The surface this nanobody covers, on a PKD domain-containing protein from Galactobacter valiniphilus, is made of strands bearing aromatic and aliphatic side chains, bordered by more polar loops.

The target sequence is: MASLPIPASALRSQLNGFSLRNANTNIYADGSSHTLNTTILGQSVTITVTPVRYDFGYGDGTSKTTSTPGGPLKDDGFETPTTTGHVYKETGKYSITLTTHYAGTFSVNGGPAQTIPGTATVNSTPMPLQIWRTKHYQVQAACTPGSTAPGCVPPGG

The starting binder is: QVQLQESGGGLVQPGGSLRLSCAASGSDFPMDLMGWYRQDPGKGRELVALINLNGNAAYAGSVKGRFTISRDNAKNTVYLEMSSLKPEDTAVYYCNARNYDRRGSQEDFWGQGTQVTVSS

Predicted complex (target, then binder):
Amino acid sequence: MASLPIPASALRSQLNGFSLRNANTNIYADGSSHTLNTTILGQSVTITVTPVRYDFGYGDGTSKTTSTPGGPLKDDGFETPTTTGHVYKETGKYSITLTTHYAGTFSVNGGPAQTIPGTATVNSTPMPLQIWRTKHYQVQAACTPGSTAPGCVPPGG
Amino acid sequence: QVQLQESGGGLVQPGGSLRLSCAASGSDFPMDLMGWYRQDPGKGRELVALINLNGNAAYAGSVKGRFTISRDNAKNTVYLEMSSLKPEDTAVYYCNARNYDRRGSQEDFWGQGTQVTVSS
Repeated sequence: MASLPIPASALRSQLNGFSLRNANTNIYADGSSHTLNTTILGQSVTITVTPVRYDFGYGDGTSKTTSTPGGPLKDDGFETPTTTGHVYKETGKYSITLTTHYAGTFSVNGGPAQTIPGTATVNSTPMPLQIWRTKHYQVQAACTPGSTAPGCVPPGG
Repeated sequence: QVQLQESGGGLVQPGGSLRLSCAASGSDFPMDLMGWYRQDPGKGRELVALINLNGNAAYAGSVKGRFTISRDNAKNTVYLEMSSLKPEDTAVYYCNARNYDRRGSQEDFWGQGTQVTVSS
């Protein structure tokens, strides 16, 4: 019943804030169990909460529910689909969200652990992500060093 | 108008090192994303490395551990430190810079390229 100060899971992205359109973007969480100690009606109560469900919102209207927080990759991850990752089809600035569901147990005065019915939910701070184009049109094929021809300016300029 | 100027290319023996530089002019602000691409004759352009405004980087698998991208935002300049160079690294290296405009569209700017040749 008491409101517990459960730390939010930290949202992470493989490249810390950017990825490419149509590439895999590895998004994952740092989630762990927490132990809280308190006194209720003069009794020592130890509460342990464990993450059991992760609800990722990818900021483009899609979402995914997982039982695993995922984790980092050794490379950029552009070619590696992951359980918690996503592929963005449009460039843009997105806000990634996460709700973590915790299941809990408690013990009184060091006694046997007992299950707390239901789950607690905790929302993470939204994480910004920029998605960039994967390809550029062929400006260099038309230009030589020192050229001032109109087609020799950078694309998008 | 943003303009990009690469330098630092050249001929080097296998196992050698080079440092490429690319300075952006014509902008009052640092670029949101900068990077290096390379192109072999007759092939498409391949990503080598990217770096965002905060210094977070991505590398192609073929260069990871051998190349390091960095940037100096005060100079609006991106660098590629290349070590343990191999003959397959031979290519024209292009600097790229990107911004988001206020409408969420991306602007791209390209340099003219600098040749890197790795040959014994």

Nothing here is measured in a lab: the structures are predicted, and each outcome is judged from the computed interface. Each step alters the parent sequence, meaning the best design so far.

Step 1 is L33R, which one would expect to bind far more weakly than the parent sequence. Binder Leu33, in CDR1, rests against target Phe18 and Trp132. With arginine there is no reliable model of the complex, plausibly because a charge is costly to bury on this nonpolar patch.

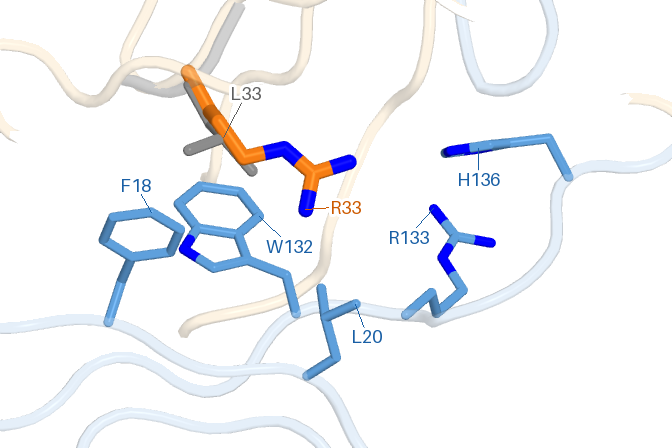
L33R near target Phe18 and Trp132, with the old side chain gray, the new one orange and target residues blue. In every panel, a dashed line is a polar contact in that particular model; the text goes by what most predictions agree on, which may be fewer bonds.

Step 2 examines D108N, and the predicted result is a large loss of binding. Binder Asp108, in CDR3, forms a salt bridge with target Arg133. Asparagine has a similar shape but no charge, and the variant cannot be placed with confidence, suggesting that the charge pairing matters in this design.

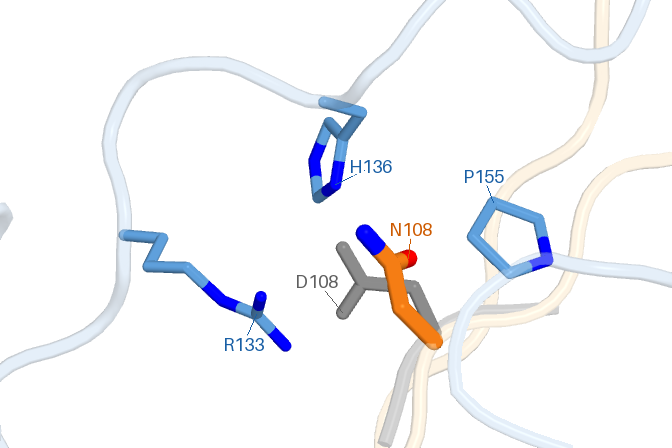
D108N beside target Arg133 and His136.

In step 3, with L33F+Y59I, modelled binding suffers badly. Binder Leu33 lies on target Phe18 and Trp132, whereas Tyr59, in CDR2, only grazes target Asp76. No dependable binding arrangement emerges. Crowding by the larger ring at position 33 is possible, but the two changes cannot be separated.

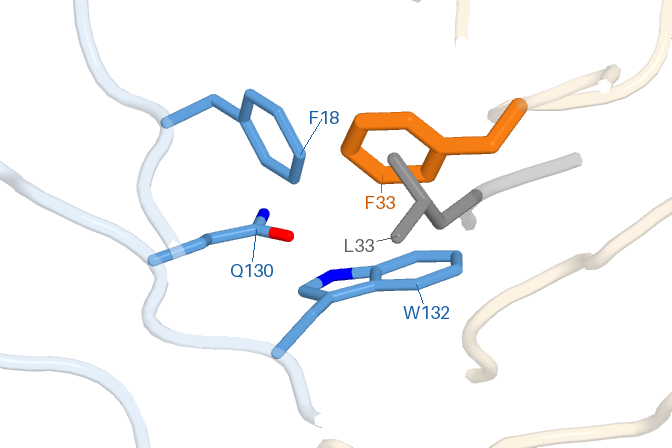
L33F among target Phe18, Gln130 and Trp132.

Step 4, N96Y+N99V, gives a binder predicted to be much looser than the parent sequence. Of these CDR3 residues, Asn96 has no consistent target contact and Asn99 just brushes target Trp132. Such sparse contacts do not explain why the variant's placement becomes uncertain, though an altered loop shape might.

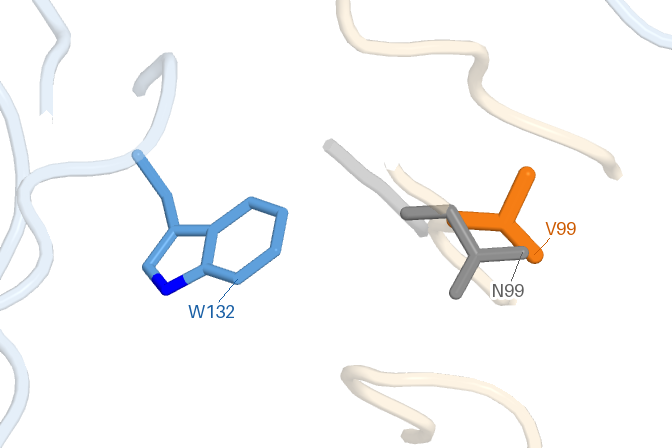
N99V next to target Trp132.

With Y100I included in step 5, the binder is expected to fall far short of the parent sequence. Tyr100, in CDR3, lies against target Gly92, Lys93 and Trp132, and hydrogen-bonds to the target backbone at Gly92 and Ile131. Isoleucine yields no convincing complex. It removes both the flat ring and the hydroxyl, so this step alone cannot say which is missed.

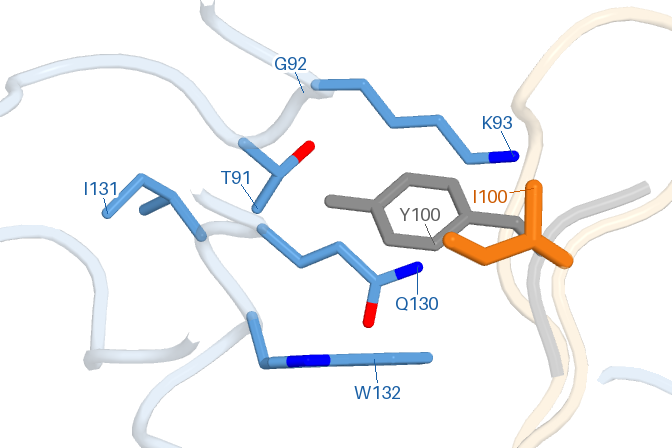
Y100I with target Gly92, Lys93, Ile131 and Trp132.

Step 6, R98M, improves predicted affinity. Arg98, in CDR3, contacts target Trp132 and hydrogen-bonds to the backbone of target Arg133. Methionine keeps the tryptophan contact and gives up the bond, and the binder shifts on the target. A flexible nonpolar chain may suit the ring while removing a positive charge near target Arg133, although the shift complicates that reading. R98M joins the parent sequence.

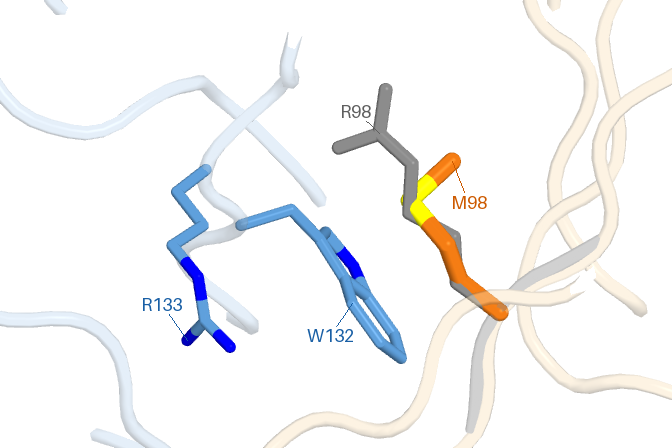
R98M alongside target Trp132 and Arg133.

Step 7 is N52K, and one would expect it to bind much more weakly. Asn52, in CDR2, touches target Phe18. Lysine does too, and adds a hydrogen bond to target Gln130, while the binder's framework Tyr37 loses contact with target His136. An extra hydrogen bond need not be a net gain, and here the length or charge of lysine may cost more than it returns.

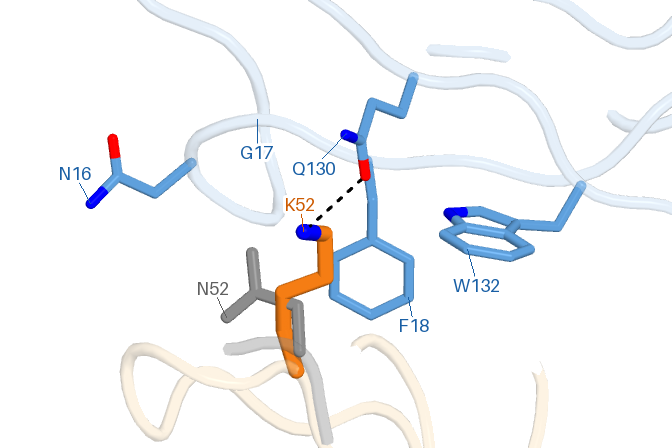
N52K near target Asn16, Phe18 and Gln130.

Step 8 examines Y100F+Q106Y, and the computed result is a steep loss of binding. The first change removes the hydroxyl from binder Tyr100. The second replaces Gln106, in CDR3, which lies along target Trp132 and Arg133 and hydrogen-bonds with the latter. The variant finds no well-defined position on the target, and either change could be responsible.

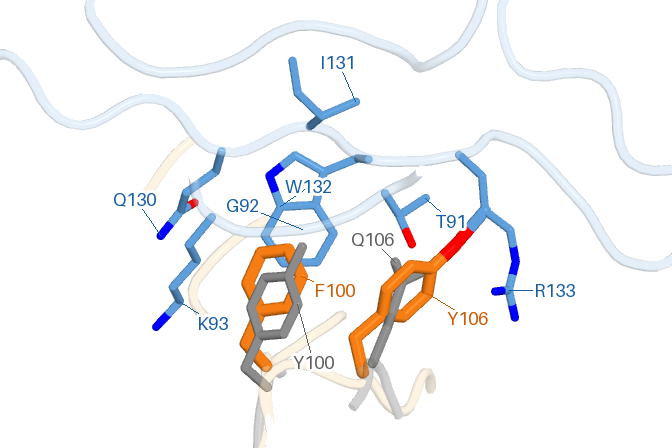
Y100F+Q106Y with target Gly92, Ile131, Trp132 and Arg133.

In step 9, with N52S, predicted binding is essentially unaffected, and the parent sequence keeps Asn52. Serine preserves the contact with target Phe18, and binder Leu50 gains one with target Thr134. Binder Tyr37 again parts from target His136, so that loss alone is unlikely to explain the lysine result.

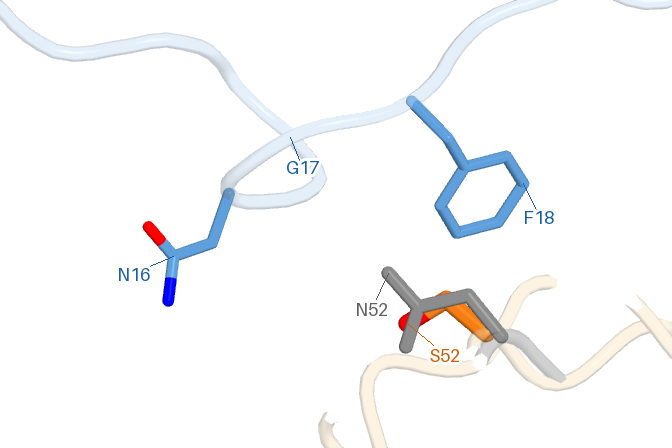
N52S beside target Asn16, Gly17 and Phe18.

Step 10, N52I, gives a binder modelled as looser than the parent sequence. Isoleucine still meets target Phe18, but binder Leu33 loses that ring, and binder Tyr100 loses its packing and hydrogen bond with target Gly92. New contacts from binder Gly42, Met98 and Gln106 to target Cys143, Arg133 and Thr91, respectively, apparently do not compensate. A branched nonpolar side chain here seems to unsettle the wider interface.

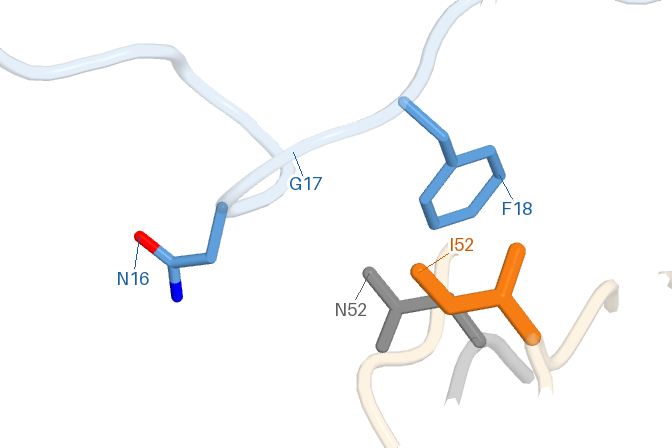
N52I beside target Asn16, Gly17 and Phe18.

With N54A+N56S included in step 11, the binder is predicted to outbind the parent sequence. Both positions are in CDR2, and 54 makes no lasting target contact before or after. Binder Asn56 touches target Asn16 and bonds to its backbone, whereas the shorter serine bonds to the backbone of target Leu15. That may be a better fit, but neither change is tested alone. Both are carried forward.

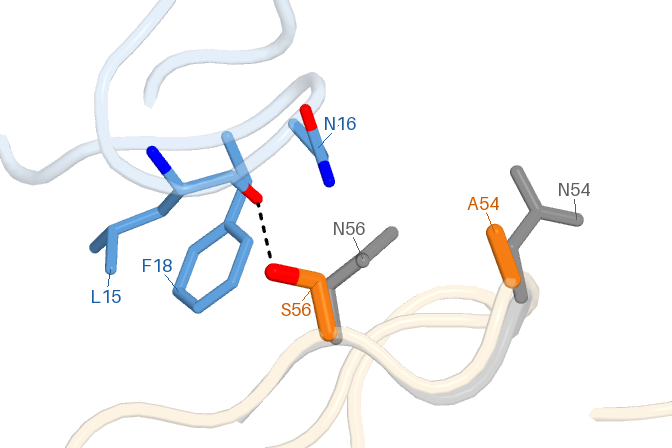
N54A+N56S near target Leu15, Asn16 and Phe18.

Step 12, L50G+S56Q, sharply weakens predicted affinity. Leu50, in CDR2, covers target Phe18 and Leu20, and binder Ser56 bonds to the backbone of target Leu15. No trustworthy complex is found for the variant. Glycine could leave a cavity and glutamine could be too long, but their shares of the loss are unknown.

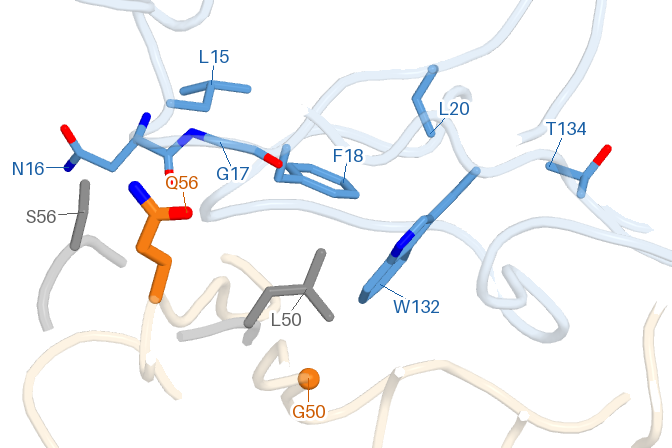
L50G+S56Q with target Leu15, Asn16, Phe18 and Leu20.

Step 13 is Y100F alone, which one would expect to bind more tightly than the parent sequence. Phenylalanine gives up the hydrogen bonds to target Gly92 and Ile131, keeps the packing against target Gly92, Lys93 and Trp132, and adds target Thr91 and Gln130. Set beside Y100I, this suggests that the ring is what counts. It also casts suspicion on Q106Y in step 8, though the parent sequence differs between the two steps. Y100F is kept.

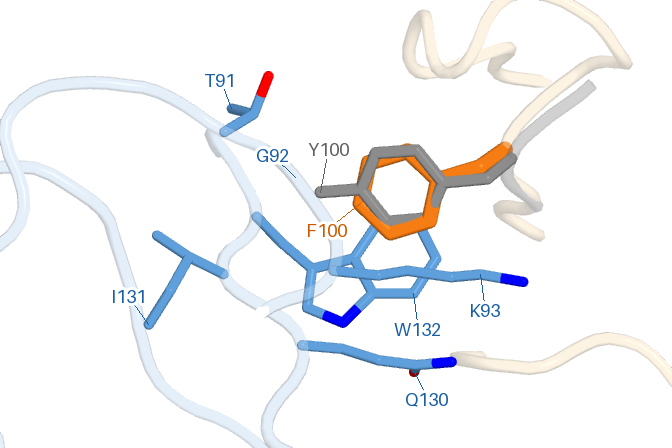
Y100F among target Thr91, Gly92, Lys93, Gln130 and Trp132.

Step 14 examines N52M+Q106W, and the predicted result is a severe loss of binding. Binder Asn52 now bonds to the backbone of target Asn16 as well as touching target Phe18, while binder Gln106 retains its bonds with target Arg133. The variant has no credible docked arrangement. Both replacements are bulkier and less polar, so either could disrupt those bonds.

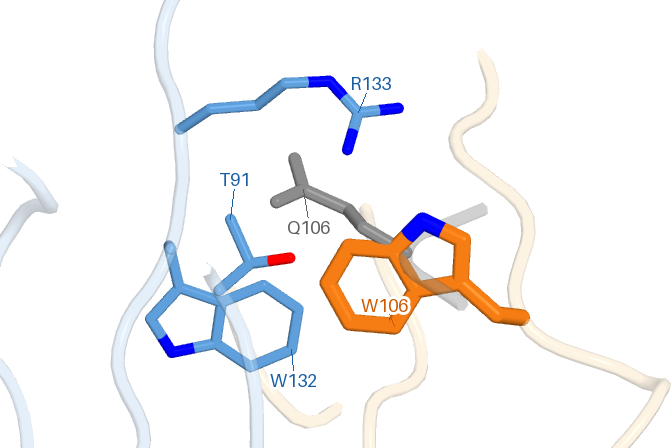
Q106W near target Thr91, Trp132 and Arg133.

In step 15, with S56K, modelled binding suffers greatly. Lysine lies against target Leu15 and Asn16 but lacks serine's hydrogen bond to the Leu15 backbone. A long, charged chain seems a poor substitute for a short hydrogen-bond donor beside this loop.

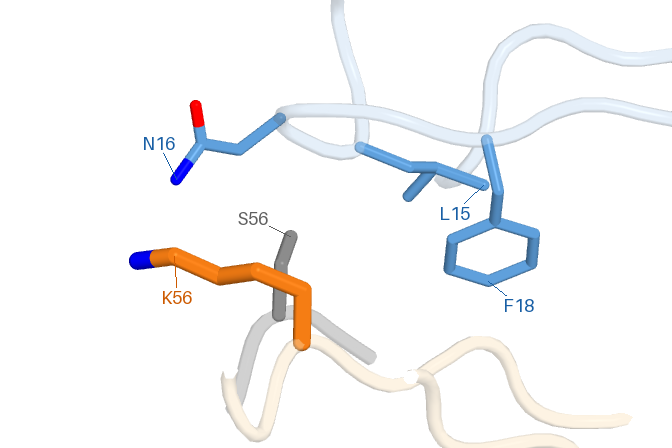
S56K next to target Leu15, Asn16 and Phe18.

The best design overall comes from step 13 and carries N54A+N56S+R98M+Y100F. It is predicted to bind far better than the starting binder, with a confidently modelled interface.

Its sequence is: QVQLQESGGGLVQPGGSLRLSCAASGSDFPMDLMGWYRQDPGKGRELVALINLAGSAAYAGSVKGRFTISRDNAKNTVYLEMSSLKPEDTAVYYCNAMNFDRRGSQEDFWGQGTQVTVSS

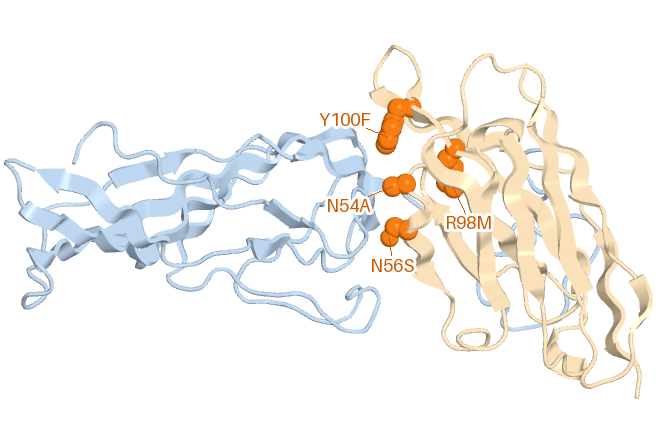
The whole final complex, with the target pale blue, the binder pale orange and side chains that differ from the start as orange spheres.

The predictions favor a binder that covers target Phe18 and Trp132 with nonpolar side chains: leucine at 33, methionine at 98, an aromatic ring at 100, preferably phenylalanine, and probably leucine at 50. Around that core they favor small polar residues, asparagine or serine at binder position 52 and serine at 56 (tested together with Ala54), with Gln106 bonding to target Arg133. Binder Asp108 is worth keeping, although its salt bridge is not among the final contacts. The binder's framework Tyr37 and Gln39 also bond to the target backbone, but their importance is untested.

What the predictions disfavor is arginine at binder position 33, lysine at 52 or 56, isoleucine at 52 or 100, and loss of the charge at 108. Large aromatics at 33 or 106 and glycine at 50 also look risky, though that evidence comes only from paired changes.